Designing an antibody against a Pseudomonas DUF2188 protein

The site on this DUF2188 domain-containing protein from Pseudomonas poses a mixed chemical problem. A helix rich in charged side chains runs into a loop of leucines, alanines and prolines, with another helix alongside. A binder must accommodate the charges, cover the nonpolar surface and find partners for the backbone groups it buries.

The binder here is an antibody Fv, numbered sequentially along each chain. All structures are generated by a model, and all effects on binding are predicted from them rather than measured.

Target sequence: MPHFRVHYRKDGEPRQLDLGHPQATLAPHEAALAVLEHLRADAENSLALPPADAPAEAILRQAEVHGLTDIRVEELAS

Starting antibody: VH: QVQLVQSGAEVKKPGSSVKVSCKASGYTFSDYAMHWVRQAPGQGLEWMGIINLKFDFKYYNQRFKGRVTITADESTSTAYMELSSLRSEDTAVYYCARDDIKYGALLYWGQGTLVTVSS VL: DIVMTQTPLSLSVTPGQPASISCRSSQSVLLVKGINFLHWYLQKPGQSPQLLIYKASNRASGVPDRFSGSGSGTDFTLKISRVEAEDVGVYYCMQDKRVPLTFGQGTKLEIK

Each mutant is made from the incumbent, the best design so far, and compared with it.

Problem 1. The mutant has lysine in place of heavy Phe55 and threonine in place of light Val99. The phenylalanine rests against target Leu47, Val65 and His66, while the valine touches target Pro51 and pairs its backbone with that of Leu49. Is the combined change predicted to be favourable for binding?

Solution. Yes, strongly so, and both mutations are carried forward. Heavy Lys55 touches only target Val65, and light Thr99 keeps the backbone hydrogen bond but leaves Pro51. These contacts do not explain the gain, and neither mutation can be credited alone.

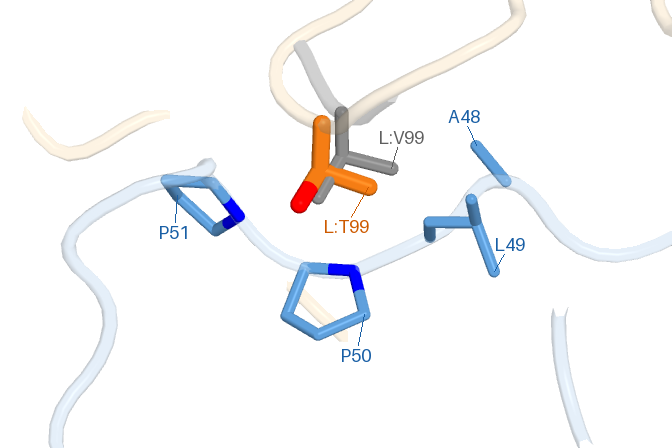
Threonine (orange) in place of light Val99 (gray), with target Ala48, Leu49, Pro50 and Pro51 in blue. These views use one predicted model apiece and draw its polar contacts as dashes; the text follows the consensus of the predictions, so the two can differ.

Problem 2. Heavy Tyr59 has no lasting contact with the target. Does threonine in its place favour or disfavour predicted binding?

Solution. It favours predicted binding, and this mutant becomes the incumbent. Threonine makes no lasting contact either, so the effect may be indirect.

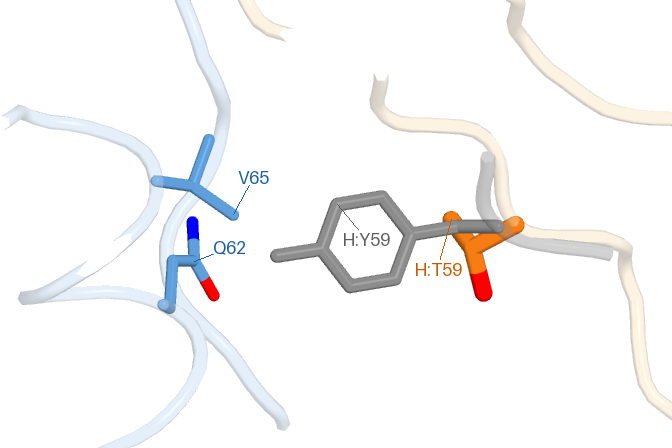
Threonine in place of heavy Tyr59, with target Gln62 and Val65.

Problem 3. Light Arg98 lies along target Leu49 through Ala52 and hydrogen-bonds to the backbone of Pro50. Is a mutant with glycine in its place predicted to bind more strongly?

Solution. No, it is predicted to bind far more weakly and is set aside. Glycine only grazes target Ala48 and Leu49, and a new contact between light Leu31 and target Leu49 does not compensate. Losing the arginine's packing and hydrogen bond is the likely cost, perhaps compounded by glycine's flexibility.

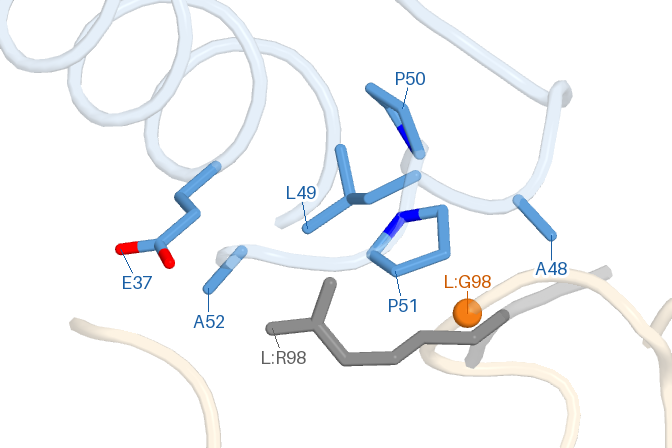
Glycine in place of light Arg98, with target Glu37 and Ala48 through Ala52.

Problem 4. Light Thr99 holds target Leu49 only through its backbone. Can tryptophan in its place be regarded as beneficial for modelled engagement?

Solution. Yes, it is beneficial in the model and joins the incumbent. Tryptophan keeps the backbone pairing, covers target Leu47 and Ala48, and hydrogen-bonds to Gln62 and the Ala48 backbone. Its broad ring and polar NH plausibly suit this mixed surface. That apparently outweighs losing the hydrogen bond from heavy Asp99 to target Ser46 and the packing of light Arg98 against target Pro50.

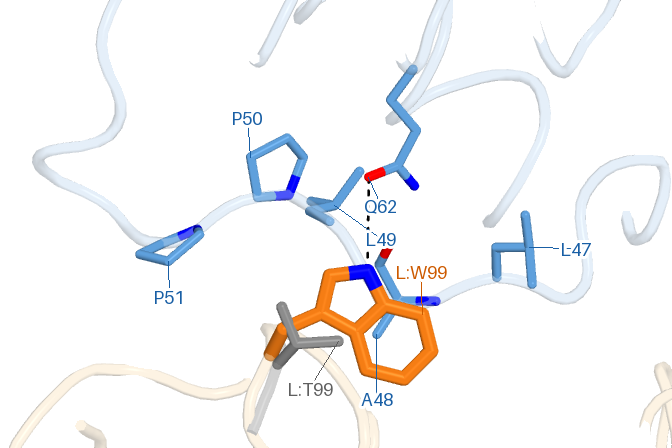
Tryptophan in place of light Thr99, with target Leu47 through Pro51 and Gln62.

Problem 5. Light Lys97 leans on target Leu49, and their backbones share a hydrogen bond. What consequence does valine in place of this lysine have for predicted binding?

Solution. Predicted binding is essentially unchanged, so lysine stays. Valine keeps the backbone bond but loses the packing. Light Leu31 now reaches target Leu49, and target Glu37 trades its contact with light Val32 for a salt bridge to light Arg98. The lysine's packing seems dispensable, or these shifts offset its loss.

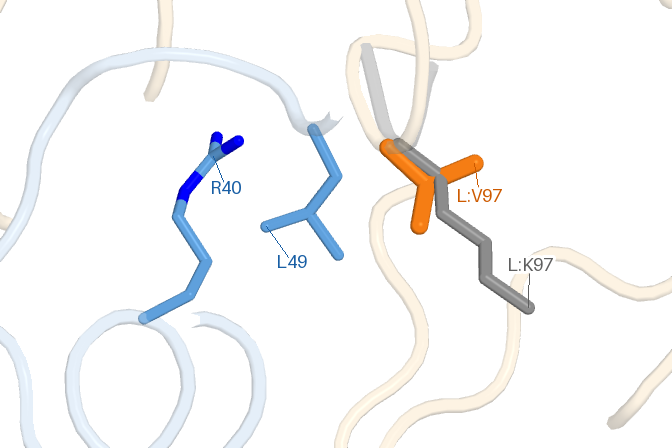
Valine in place of light Lys97, with target Arg40 and Leu49.

Problem 6. Heavy Ile101 sits against target Ala43, Glu44, Asn45 and Ser46. Does leucine in its place tighten or loosen the modelled complex?

Solution. Neither; the modelled complex fares about the same, and isoleucine remains. Leucine touches only Asn45 and Ser46, while heavy Asp99 regains its hydrogen bond to target Ser46. This stretch of loop appears to tolerate either branching pattern.

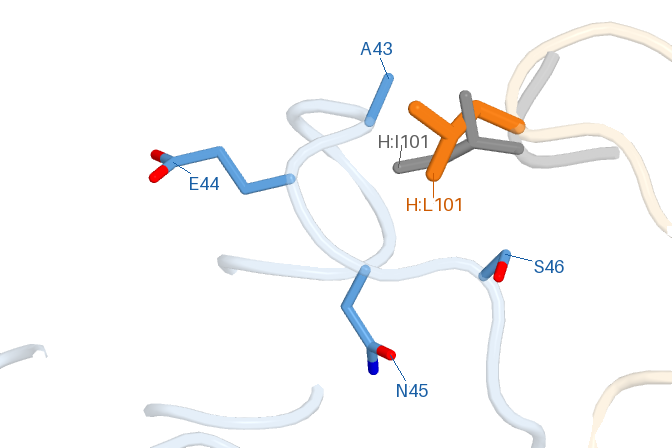
Leucine in place of heavy Ile101, with target Ala43 through Ser46.

Problem 7. The mutant has tryptophan in place of light Lys97, which meets target Leu49 through both packing and backbone pairing. Is this expected to be favourable for binding?

Solution. No, the prediction is unfavourable, and the incumbent stands. Tryptophan preserves the Leu49 contacts and reaches target Arg40, while light Arg98 gains a salt bridge to target Glu37. However, light Val32 leaves target Glu37 and His38, and heavy Ile101 leaves target Asn45. The bulky ring may win its own contact by displacing others.

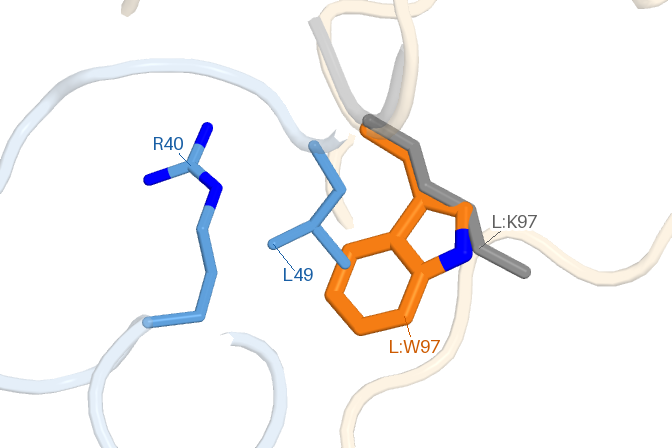
Tryptophan in place of light Lys97, with target Arg40 and Leu49.

Problem 8. Light Trp99 covers target Leu47 and Ala48 and hydrogen-bonds to Ala48, Leu49 and Gln62. Does valine in its place favour or disfavour computed binding?

Solution. It greatly disfavours computed binding, so tryptophan stays. Valine keeps only the Ala48 packing and the Leu49 backbone bond, although heavy Asp99 again bonds to target Ser46. The short, nonpolar side chain probably lacks the reach and hydrogen bonding that this position can use.

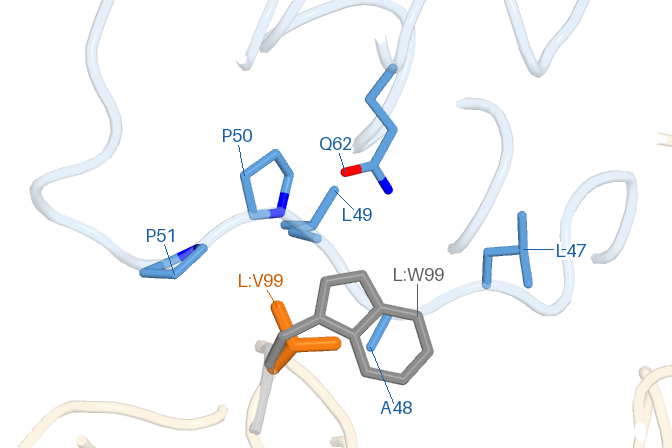
Valine in place of light Trp99, with target Leu47 through Pro51 and Gln62.

Problem 9. Light Asp96 forms a salt bridge and a backbone hydrogen bond with target Arg40. Is tyrosine in its place beneficial for predicted engagement?

Solution. No, it is predicted to be detrimental and is dropped. Tyrosine retains the backbone bond, touches target Ala48 and hydrogen-bonds to the Ser46 backbone. The salt bridge disappears, as does the bond from light Trp99 to target Gln62. The added neutral contacts seem a poor exchange for a negative charge beside the arginine.

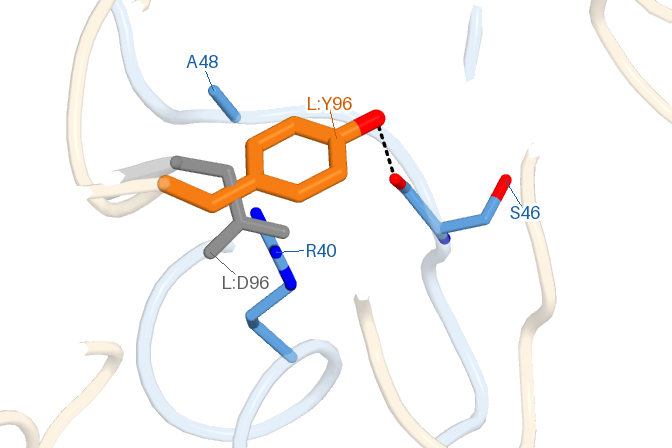
Tyrosine in place of light Asp96, with target Arg40, Ser46 and Ala48.

Problem 10. Light Phe37 lies against target Arg40. What does tryptophan in place of this phenylalanine do to predicted binding?

Solution. Predicted binding becomes weaker, and phenylalanine is retained. Tryptophan still touches Arg40. Target Leu49 now packs against light Leu31 instead of light Lys97, and light Arg98 settles against target Pro50. The larger ring may disturb its neighbours, but these shifts do not clearly explain the loss.

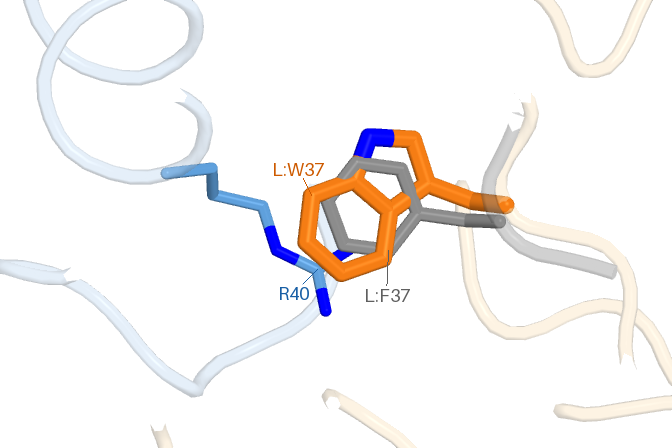
Tryptophan in place of light Phe37, with target Arg40.

Problem 11. The mutant has leucine in place of light Trp99, which spans target Leu47, Ala48, Leu49 and Gln62. Does the modelled complex tighten or loosen?

Solution. It loosens in the model, and the incumbent is unchanged. Leucine packs against Ala48 and keeps the Leu49 backbone bond, and heavy Asp99 recovers its bond to target Ser46. The Leu47 contact and the hydrogen bonds to Ala48 and Gln62 are gone, suggesting that an aliphatic side chain cannot stand in for the indole ring.

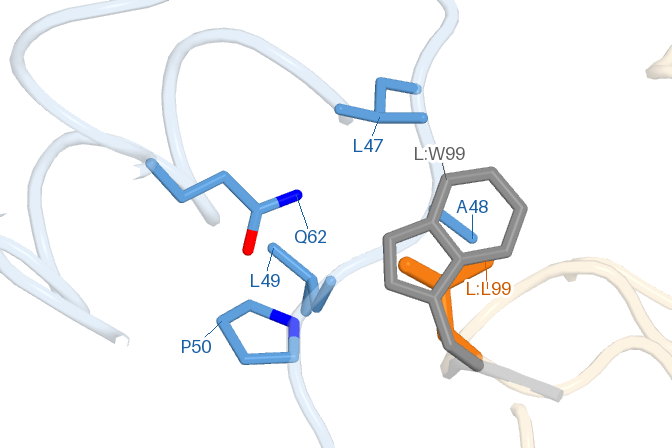
Leucine in place of light Trp99, with target Leu47 through Pro50 and Gln62.

Problem 12. Heavy Asn52 only brushes target Leu47. Is glutamate in place of this asparagine a favourable change for predicted binding?

Solution. Yes, the prediction is favourable, and this mutant becomes the incumbent. Glutamate also only brushes Leu47, but heavy Lys55 no longer sits close to the like charge of target Lys10. The new carboxylate may draw Lys55 aside and ease that repulsion. Heavy Ile101 loses target Glu44, and heavy Asp99 regains target Ser46, though that bond also appears in poorer mutants.

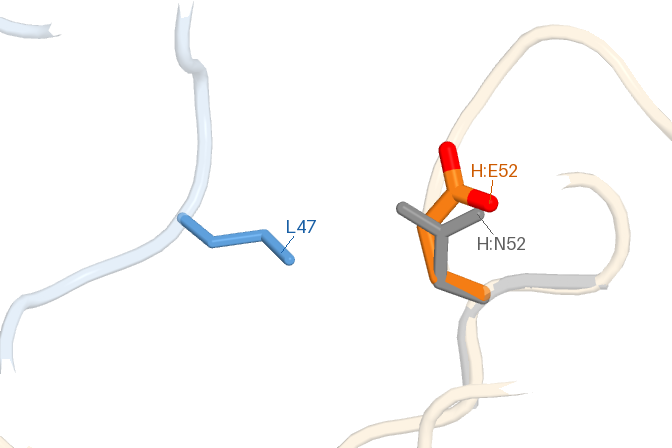
Glutamate in place of heavy Asn52, with target Leu47.

Problem 13. With heavy Glu52 present, light Trp99 still engages target Leu47, Ala48, Leu49 and Gln62. Is a mutant with valine in place of this tryptophan predicted to bind more strongly?

Solution. No, it is predicted to bind more weakly and is not kept. Valine holds the Leu49 backbone bond and now touches target Pro50 and Pro51. Contact with the prolines apparently cannot replace the tryptophan's packing and hydrogen bonds.

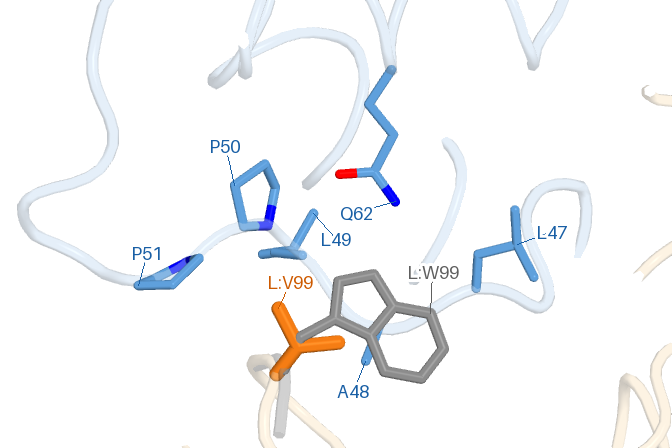
Valine in place of light Trp99, with target Leu47 through Pro51 and Gln62.

Problem 14. In the same incumbent, leucine goes in place of light Trp99, the partner of target Leu47 through Leu49 and Gln62. Does this benefit modelled engagement?

Solution. No, it is detrimental in the model, so tryptophan remains. Leucine keeps only the Ala48 packing and Leu49 backbone bond, and heavy Phe57 also loses target Gln62. The preference for tryptophan persists, probably because it links the target's loop to the neighbouring helix.

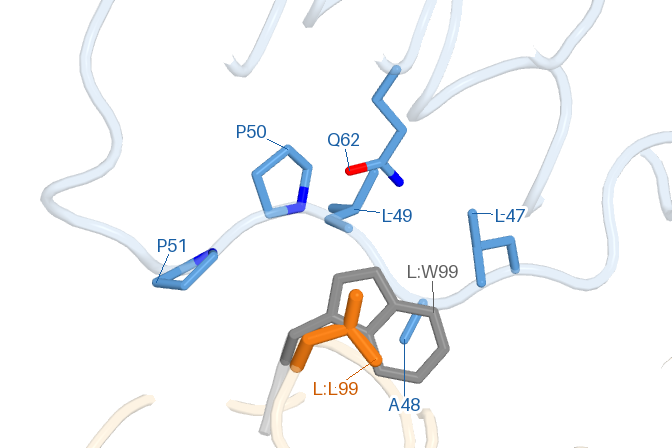
Leucine in place of light Trp99, with target Leu47 through Pro51 and Gln62.

Problem 15. Light Leu31 rests on Glu37, Arg40 and Ala41 in the target's charged helix. What consequence does isoleucine in its place have for computed binding?

Solution. Computed binding is about the same, and leucine stays. Isoleucine covers the same residues, while light Val32 adds a backbone hydrogen bond to target Glu37 without evident benefit. Either isomer seems to supply enough nonpolar surface.

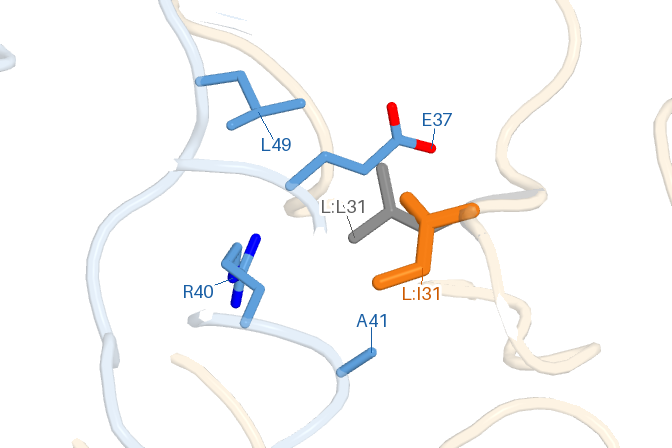
Isoleucine in place of light Leu31, with target Glu37, Arg40, Ala41 and Leu49.

The best design overall is the mutant from Problem 12, carrying heavy Glu52, Lys55 and Thr59 with light Trp99. It is predicted to bind far better than the starting antibody, and its interface is modelled with confidence.

Final antibody: VH: QVQLVQSGAEVKKPGSSVKVSCKASGYTFSDYAMHWVRQAPGQGLEWMGIIELKKDFKTYNQRFKGRVTITADESTSTAYMELSSLRSEDTAVYYCARDDIKYGALLYWGQGTLVTVSS VL: DIVMTQTPLSLSVTPGQPASISCRSSQSVLLVKGINFLHWYLQKPGQSPQLLIYKASNRASGVPDRFSGSGSGTDFTLKISRVEAEDVGVYYCMQDKRWPLTFGQGTKLEIK

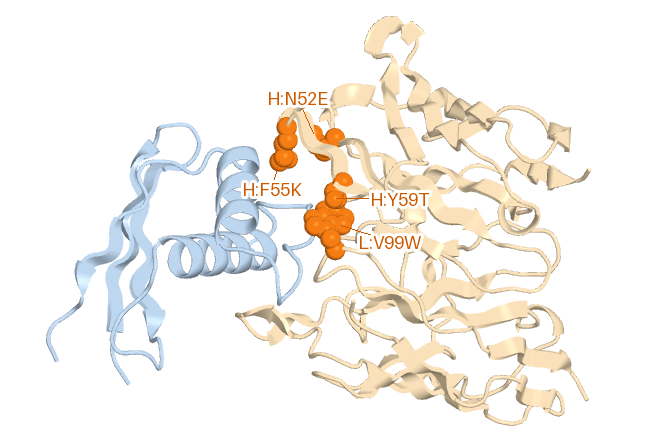
The final complex, with the target pale blue, the binder pale orange and the side chains that differ from the start as orange spheres.

The predictions favour a binder that grips this target through light CDR3. Light 96 wants aspartate opposite target Arg40, and light 98 wants arginine along the target's prolines. Light 99 does best with tryptophan, which covers target Leu47 and Ala48 and hydrogen-bonds to Ala48 and Gln62. The backbones of light 97 and 99 pair with target Leu49 whichever of the tested side chains they carry.

Around this core, light CDR1 covers the charged helix, including an untested salt bridge from light Lys33 to target Asp42. Leucine and isoleucine serve about equally at light 31 and heavy 101, as do lysine and valine at light 97. In heavy CDR2, the predictions favour glutamate at 52 and threonine at 59 despite little direct contact, while lysine at 55 is supported only as part of a pair of mutations.

The predictions advise against glycine at light 98, tyrosine at light 96, the smaller side chains tried at light 99, and tryptophan at light 37 or 97. Added bulk appears to pay only where it has room and finds both nonpolar surface and polar partners.